Scientist: The target is a DUF1987 domain-containing protein from Bacteroidota. Its sequence is: MSDLKTSEKLVIEPTFTTPEIIFDPSNNRFFIGGNSYPENSLKFYSPVLAWLEQFVQRHTPRPEPLVLEVKLEYFNTSTAKVLLDLFRHFEALHEKGQPVQIRWVYLQEDTEMEDAGLDYQAAVKVPFELVPINDPEA

The starting design is a 66-residue minibinder: VNNDNRPFTRFDLLLIIFEYDYSDYFREHGIDIAAELNEAVAGLPTEAEKEAYLRAYIARFEAAVQ

Predicted structure:
Amino acid sequence: MSDLKTSEKLVIEPTFTTPEIIFDPSNNRFFIGGNSYPENSLKFYSPVLAWLEQFVQRHTPRPEPLVLEVKLEYFNTSTAKVLLDLFRHFEALHEKGQPVQIRWVYLQEDTEMEDAGLDYQAAVKVPFELVPINDPEA
Amino acid sequence: VNNDNRPFTRFDLLLIIFEYDYSDYFREHGIDIAAELNEAVAGLPTEAEKEAYLRAYIARFEAAVQ
Repeated sequence: MSDLKTSEKLVIEPTFTTPEIIFDPSNNRFFIGGNSYPENSLKFYSPVLAWLEQFVQRHTPRPEPLVLEVKLEYFNTSTAKVLLDLFRHFEALHEKGQPVQIRWVYLQEDTEMEDAGLDYQAAVKVPFELVPINDPEA
Repeated sequence: VNNDNRPFTRFDLLLIIFEYDYSDYFREHGIDIAAELNEAVAGLPTEAEKEAYLRAYIARFEAAVQ
């Protein structure tokens, strides 16, 4: 039986070194948060990218925006490359006619995370909002 | 650097994005652009100067490839 990956949600629980991931199209929730410095980034992220590719291929555009929330406290070089891959998948959705937005959520005093957000915002071709917060639980 | 516990520099992120966006070009021409640009900026004393060098390089590169 061939699974319909895009009709099922993807949920990955966080660890000290890997983020929480929730990709749930039925509830319009797309989230990655926590820490990301996996020992093997390809092994950790390959199923995530595979899920997104299937979702993009099968998705029928609708007027409601798809919003990816990125709330990372820390990430390393290999994660930086993966984030760009993730954003390119959302760009592909946008090219198919799906409204999309990316929200970059960071502690307001974290100037390094703010600078990273600004740099992705300049490079990514969909609406990309920087969202400073005071409280990591907000 | 895959093993550090904090975000890399702004120069590093800009270089990652540049290498990604033109990866077919660099692979086709056998260019390790990350190694070349890290070497080119190694003598610059500040991160701001390294960032400025990279931004100027990218602008010239993009103009040249149309």

What does the site look like?

Colleague: It is mostly helical, bordered by a loop carrying the target's Y74, F75 and N76. The target's helices offer nonpolar surface at A80, L84, A116, Y120 and A123, acids at D85, D115 and D119, and bases at K81 and R88. The binder meets them with its opening loop and first helix. All structures and binding effects here are computed predictions, not experimental measurements.

Scientist: The first step combines R10Y, I16T and Y20L in the binder's first helix. R10 forms salt bridges with target D115 and D119, I16 rests on target K81, and Y20 lies against target L84, D85 and R88, hydrogen-bonding to D85. What's the likely effect?

Colleague: A large predicted loss in binding. No reliable bound arrangement emerges. Losing the salt bridges may contribute, but this step cannot separate the swaps.

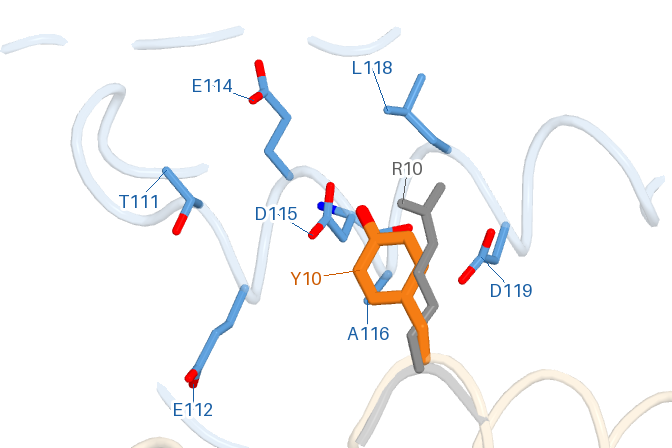
R10Y laid onto the earlier design's pose near target D115 and D119, with the old side chain gray, the new one orange and target residues blue. Throughout, dashed lines are the polar contacts of just the one model drawn; the description keeps to bonds found in a majority of the models.

Scientist: Consider N2T and P7I in the binder's loop, with I17L in its first helix. N2 grazes target N76 and T77, P7 has no lasting contact, and I17 sits against target A123. Does this raise, lower or preserve predicted binding?

Colleague: It lowers it. The binder's placement becomes uncertain, so there are no new contacts to show which swap matters.

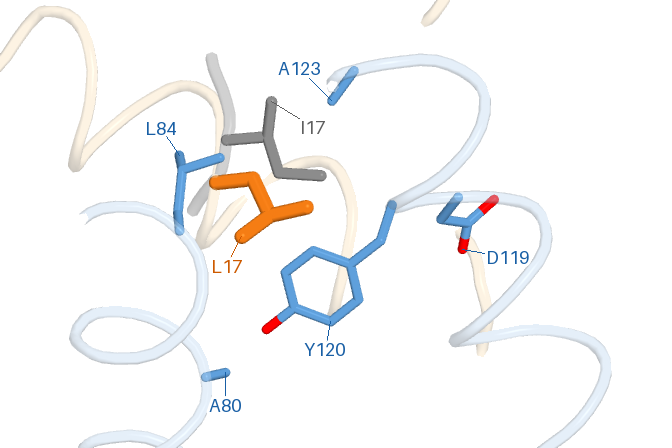
I17L near target L84, Y120 and A123.

Scientist: Binder F8, in the loop, nestles against target F75, T77 and A80. Is the target expected to be bound less tightly after F8R, I16F and Y20P, which also replace the side chains facing target K81, L84, D85 and R88?

Colleague: Yes, far less tightly, with no dependable pose. Proline lacks the backbone hydrogen a helix uses and may distort this one, though the other swaps could also be responsible.

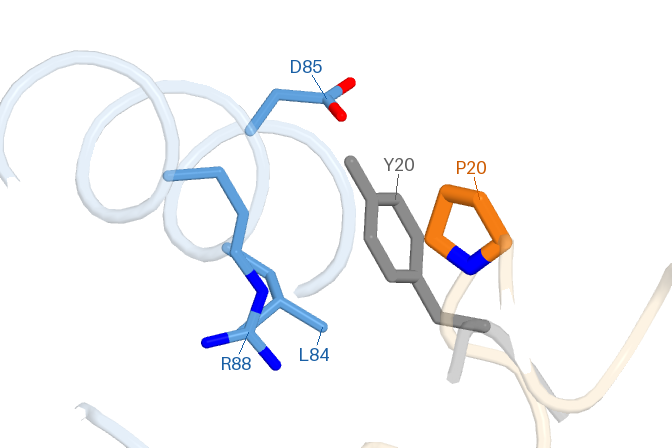
Y20P laid onto the earlier design's pose, beside target L84, D85 and R88.

Scientist: What's the likely effect of N5D? That binder loop asparagine has no stable partner on the target.

Colleague: No real change in predicted binding. The aspartate only brushes target Y74, probably too lightly to matter. The starting design remains the best so far.

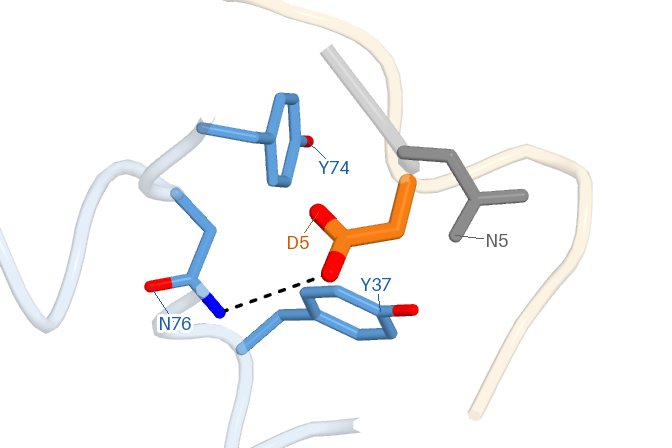
N5D near target Y37, Y74 and N76.

Scientist: Take F8Y, which adds a hydroxyl to the ring touching target F75, T77 and A80. Does modelled binding rise, fall or hold?

Colleague: It falls. The tyrosine touches target F75 and A116 and hydrogen-bonds to the backbone of target E112, but leaves T77 and A80. The new contacts apparently don't repay that loss.

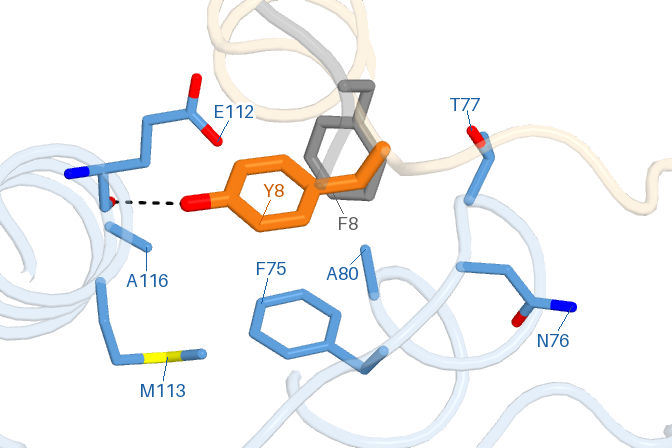
F8Y among target F75, T77, A80, E112 and A116.

Scientist: Will the target be bound less tightly after F8E puts an acid in place of that same ring?

Colleague: Yes, less tightly, by prediction. The glutamate keeps only target F75, although binder R6 gains a backbone hydrogen bond to target Y74. A flexible, charged side chain probably covers this largely nonpolar patch poorly.

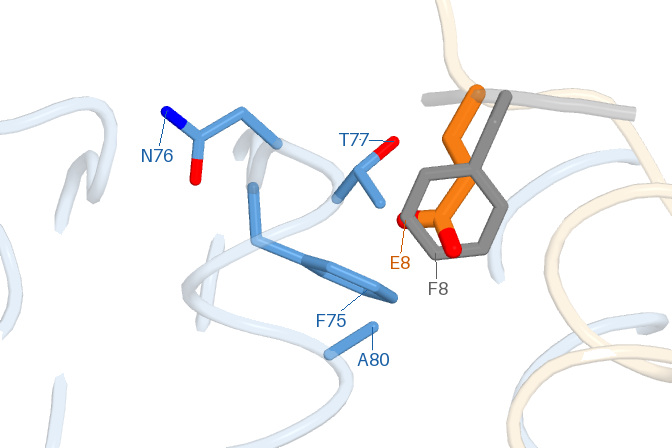
F8E beside target F75, N76, T77 and A80.

Scientist: What should we expect from R10W, replacing the arginine paired with target D115 and D119?

Colleague: A large loss in computed binding, and the binder has no clear placement. Tryptophan is bulky and neutral, so it probably cannot stand in for a positive charge between these acids.

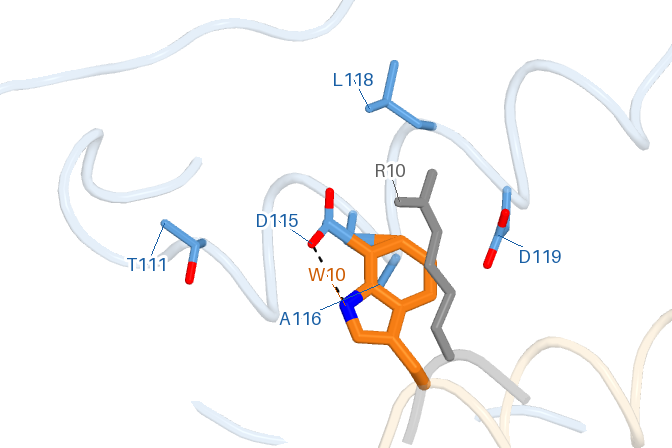
R10W near target D115, A116 and D119.

Scientist: Consider F8N, L13W and L14E together. F8 covers the patch around target F75. In the first helix, L13 touches target A116, D119 and Y120, and L14 touches D119. Is predicted binding raised, lowered or preserved?

Colleague: Lowered sharply, with no trustworthy pose. Tryptophan might crowd the interface, glutamate might repel target D119, and asparagine offers less nonpolar surface, but none can be singled out.

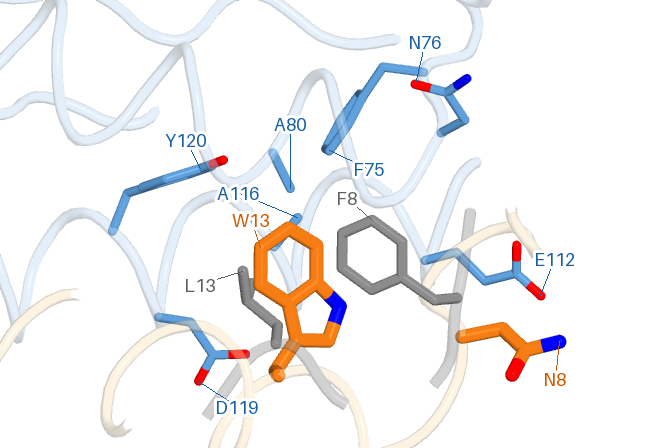
L13W and F8N with target F75, A80, A116, D119 and Y120.

Scientist: Y20D replaces the tyrosine that lies along target L84 and R88 and hydrogen-bonds to target D85. Is the target predicted to be bound less tightly?

Colleague: No, more tightly. The aspartate still touches L84 and forms a salt bridge with R88, which plausibly outweighs its closeness to the like-charged D85. Y20D is carried forward in the best design so far.

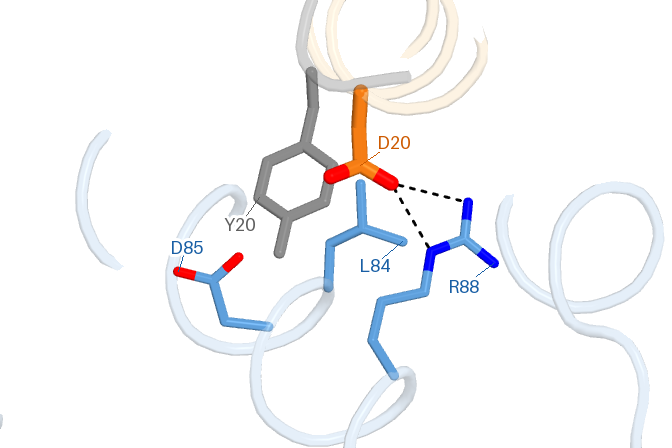
Y20D beside target L84, D85 and R88.

Scientist: In that design, binder F8 contacts target F75, N76 and T77. What's the likely effect of F8H?

Colleague: Essentially no change in predicted binding, so it isn't kept. Histidine rests on target F75 and hydrogen-bonds with its backbone. It gives up target T77, but binder R6 and D12 gain hydrogen bonds there, which may compensate.

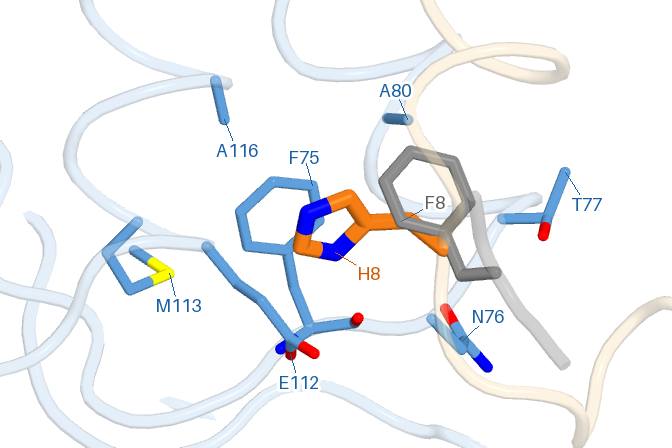
F8H near target F75, N76 and T77.

Scientist: Now take R10Y alone, at the arginine bridging target D115 and D119. Does it raise, lower or preserve modelled binding?

Colleague: It lowers it greatly. Tyrosine still touches both acids and hydrogen-bonds to D119, while binder D12 and I16 gain contacts with target T77 and A80, respectively. As with tryptophan, the missing positive charge is the likely cause: contact alone seems insufficient here.

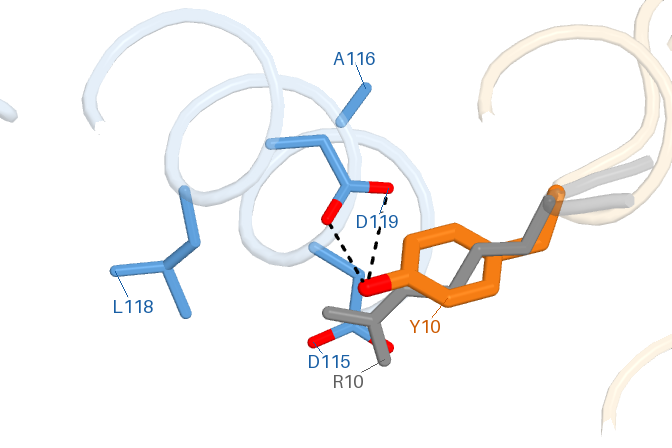
R10Y beside target D115 and D119.

Scientist: Will the predicted hold on the target be looser after F8P replaces the ring against target F75, N76 and T77?

Colleague: No, tighter. Proline keeps those contacts and reaches target A80, as does binder I16, although binder R10, L14 and I17 lose their packing against target D119. Its ring restricts the backbone and may steady the loop against this patch. F8P joins Y20D in the best design so far.

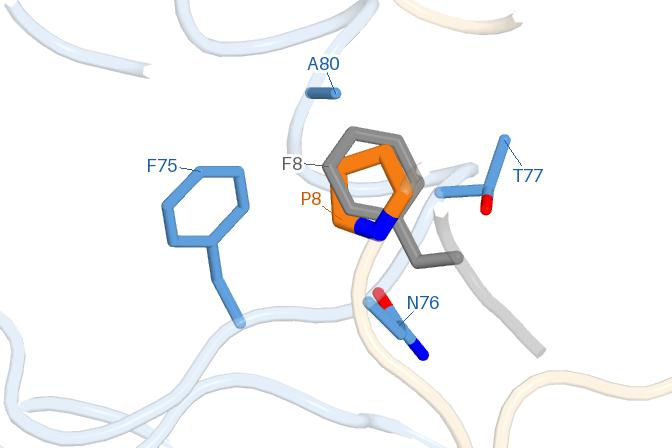
F8P with target F75, N76, T77 and A80.

Scientist: Binder L13 now sits against target A116 and Y120. What's the likely effect of L13F?

Colleague: A predicted loss in binding. Phenylalanine additionally reaches target F75, A80 and D119, and binder D4 hydrogen-bonds to the backbone of target S78. But binder R10 loses its packing and salt bridge with target D115. The larger ring may win its contacts at the expense of a more valuable one.

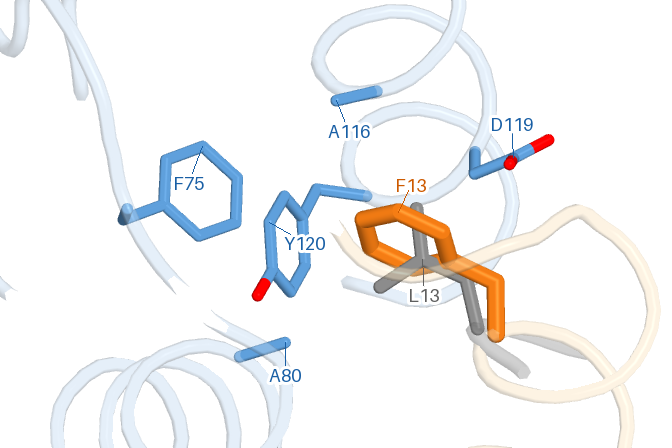
L13F among target F75, A80, A116, D119 and Y120.

Scientist: Consider N3V and N5D in the loop, with F18L in the first helix. N5 makes a backbone hydrogen bond to target Y74, while N3 and F18 have no persistent target contact. Does computed binding rise, fall or hold?

Colleague: It rises, and all three swaps enter the best design so far. Binder D5 keeps the same bond, and V3 and L18 still don't engage the target, so the contacts don't explain the gain. N5D alone makes little difference in the starting design, which doesn't settle its role here.

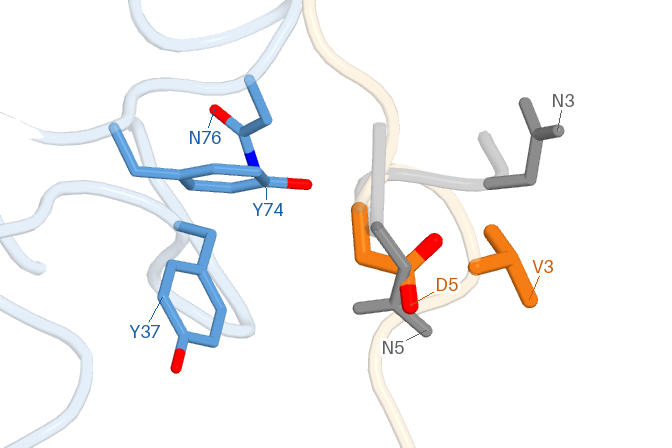
N5D and N3V near target Y37, Y74 and N76.

Scientist: Is the target expected to be bound less tightly after N2E, D5M and R10M? N2 skims target E39, D5 has that backbone bond to target Y74, and R10 pairs with target D115 and D119.

Colleague: Yes, much less tightly. Binder E2 has no regular partner. M5 keeps the backbone bond and, like V3, touches target Y37, while I17 reaches target D119. M10 lies against target D115 and A116 without salt bridges. That loss is the leading suspect, given the single swaps at R10, though it isn't isolated here.

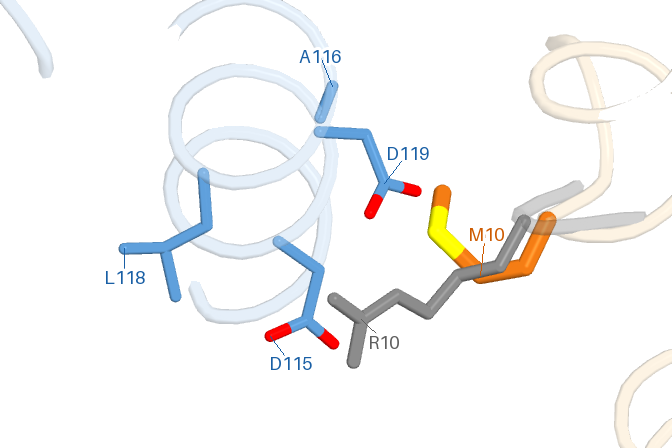
R10M near target D115, A116 and D119.

Scientist: What's the likely effect of E36V in the binder's second helix, with A48E and A52R in its third? None of the old residues consistently touches the target.

Colleague: No real change in predicted binding, so the swaps aren't kept. Binder D12 gains contact with target T77, but the new side chains stay out of the interface, which probably explains their small effect.

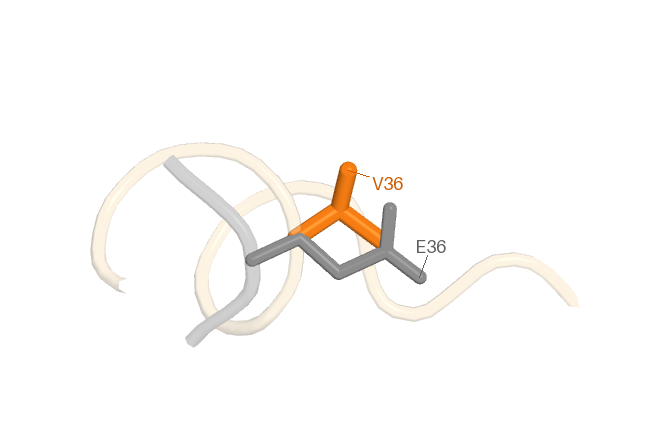
E36V, with no target residue close enough to be drawn.

Scientist: Which design comes out best overall?

Colleague: The one carrying N3V, N5D, F8P, F18L and Y20D. It is predicted to bind far better than the start, with a confidently modelled interface. Its sequence is: VNVDDRPPTRFDLLLIILEDDYSDYFREHGIDIAAELNEAVAGLPTEAEKEAYLRAYIARFEAAVQ

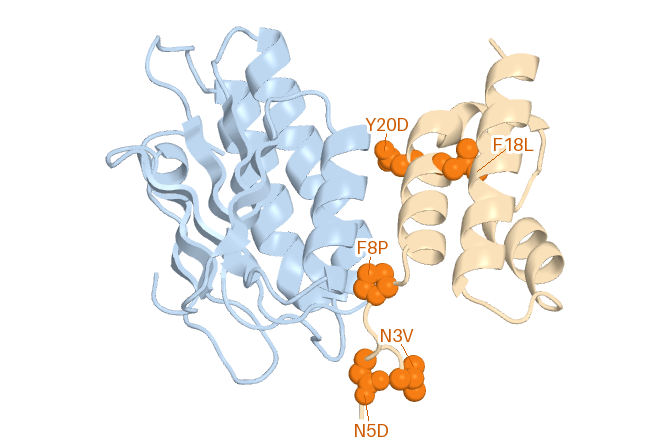
The whole final complex, with the target pale blue, the binder pale orange and side chains that differ from the start as orange spheres.

Scientist: So what does this target want from a binder?

Colleague: The predictions favor matched charges on either side of a nonpolar middle. Binder R10 pairs with target D115 and D119, and R55 in the binder's third helix also pairs with D119. Binder acids D20 and D21 face target R88. Between them, the binder uses aliphatic side chains: L13 against target A116 and Y120, I16 against target A80 and K81, and I17 against target A123. Neither isoleucine is swapped alone, so their preferences are less certain.

In the binder's loop, the predictions favor proline at position 8, against target F75, N76, T77 and A80. Binder P7 rests on target Y74, while binder D4, D5 and R6 make backbone hydrogen bonds to target N76, Y74 and T77, respectively.

Above all, the predictions argue against a neutral replacement for binder R10. They also disfavor tyrosine or glutamate at binder position 8, and phenylalanine at 13, where extra contact comes with the loss of a salt bridge.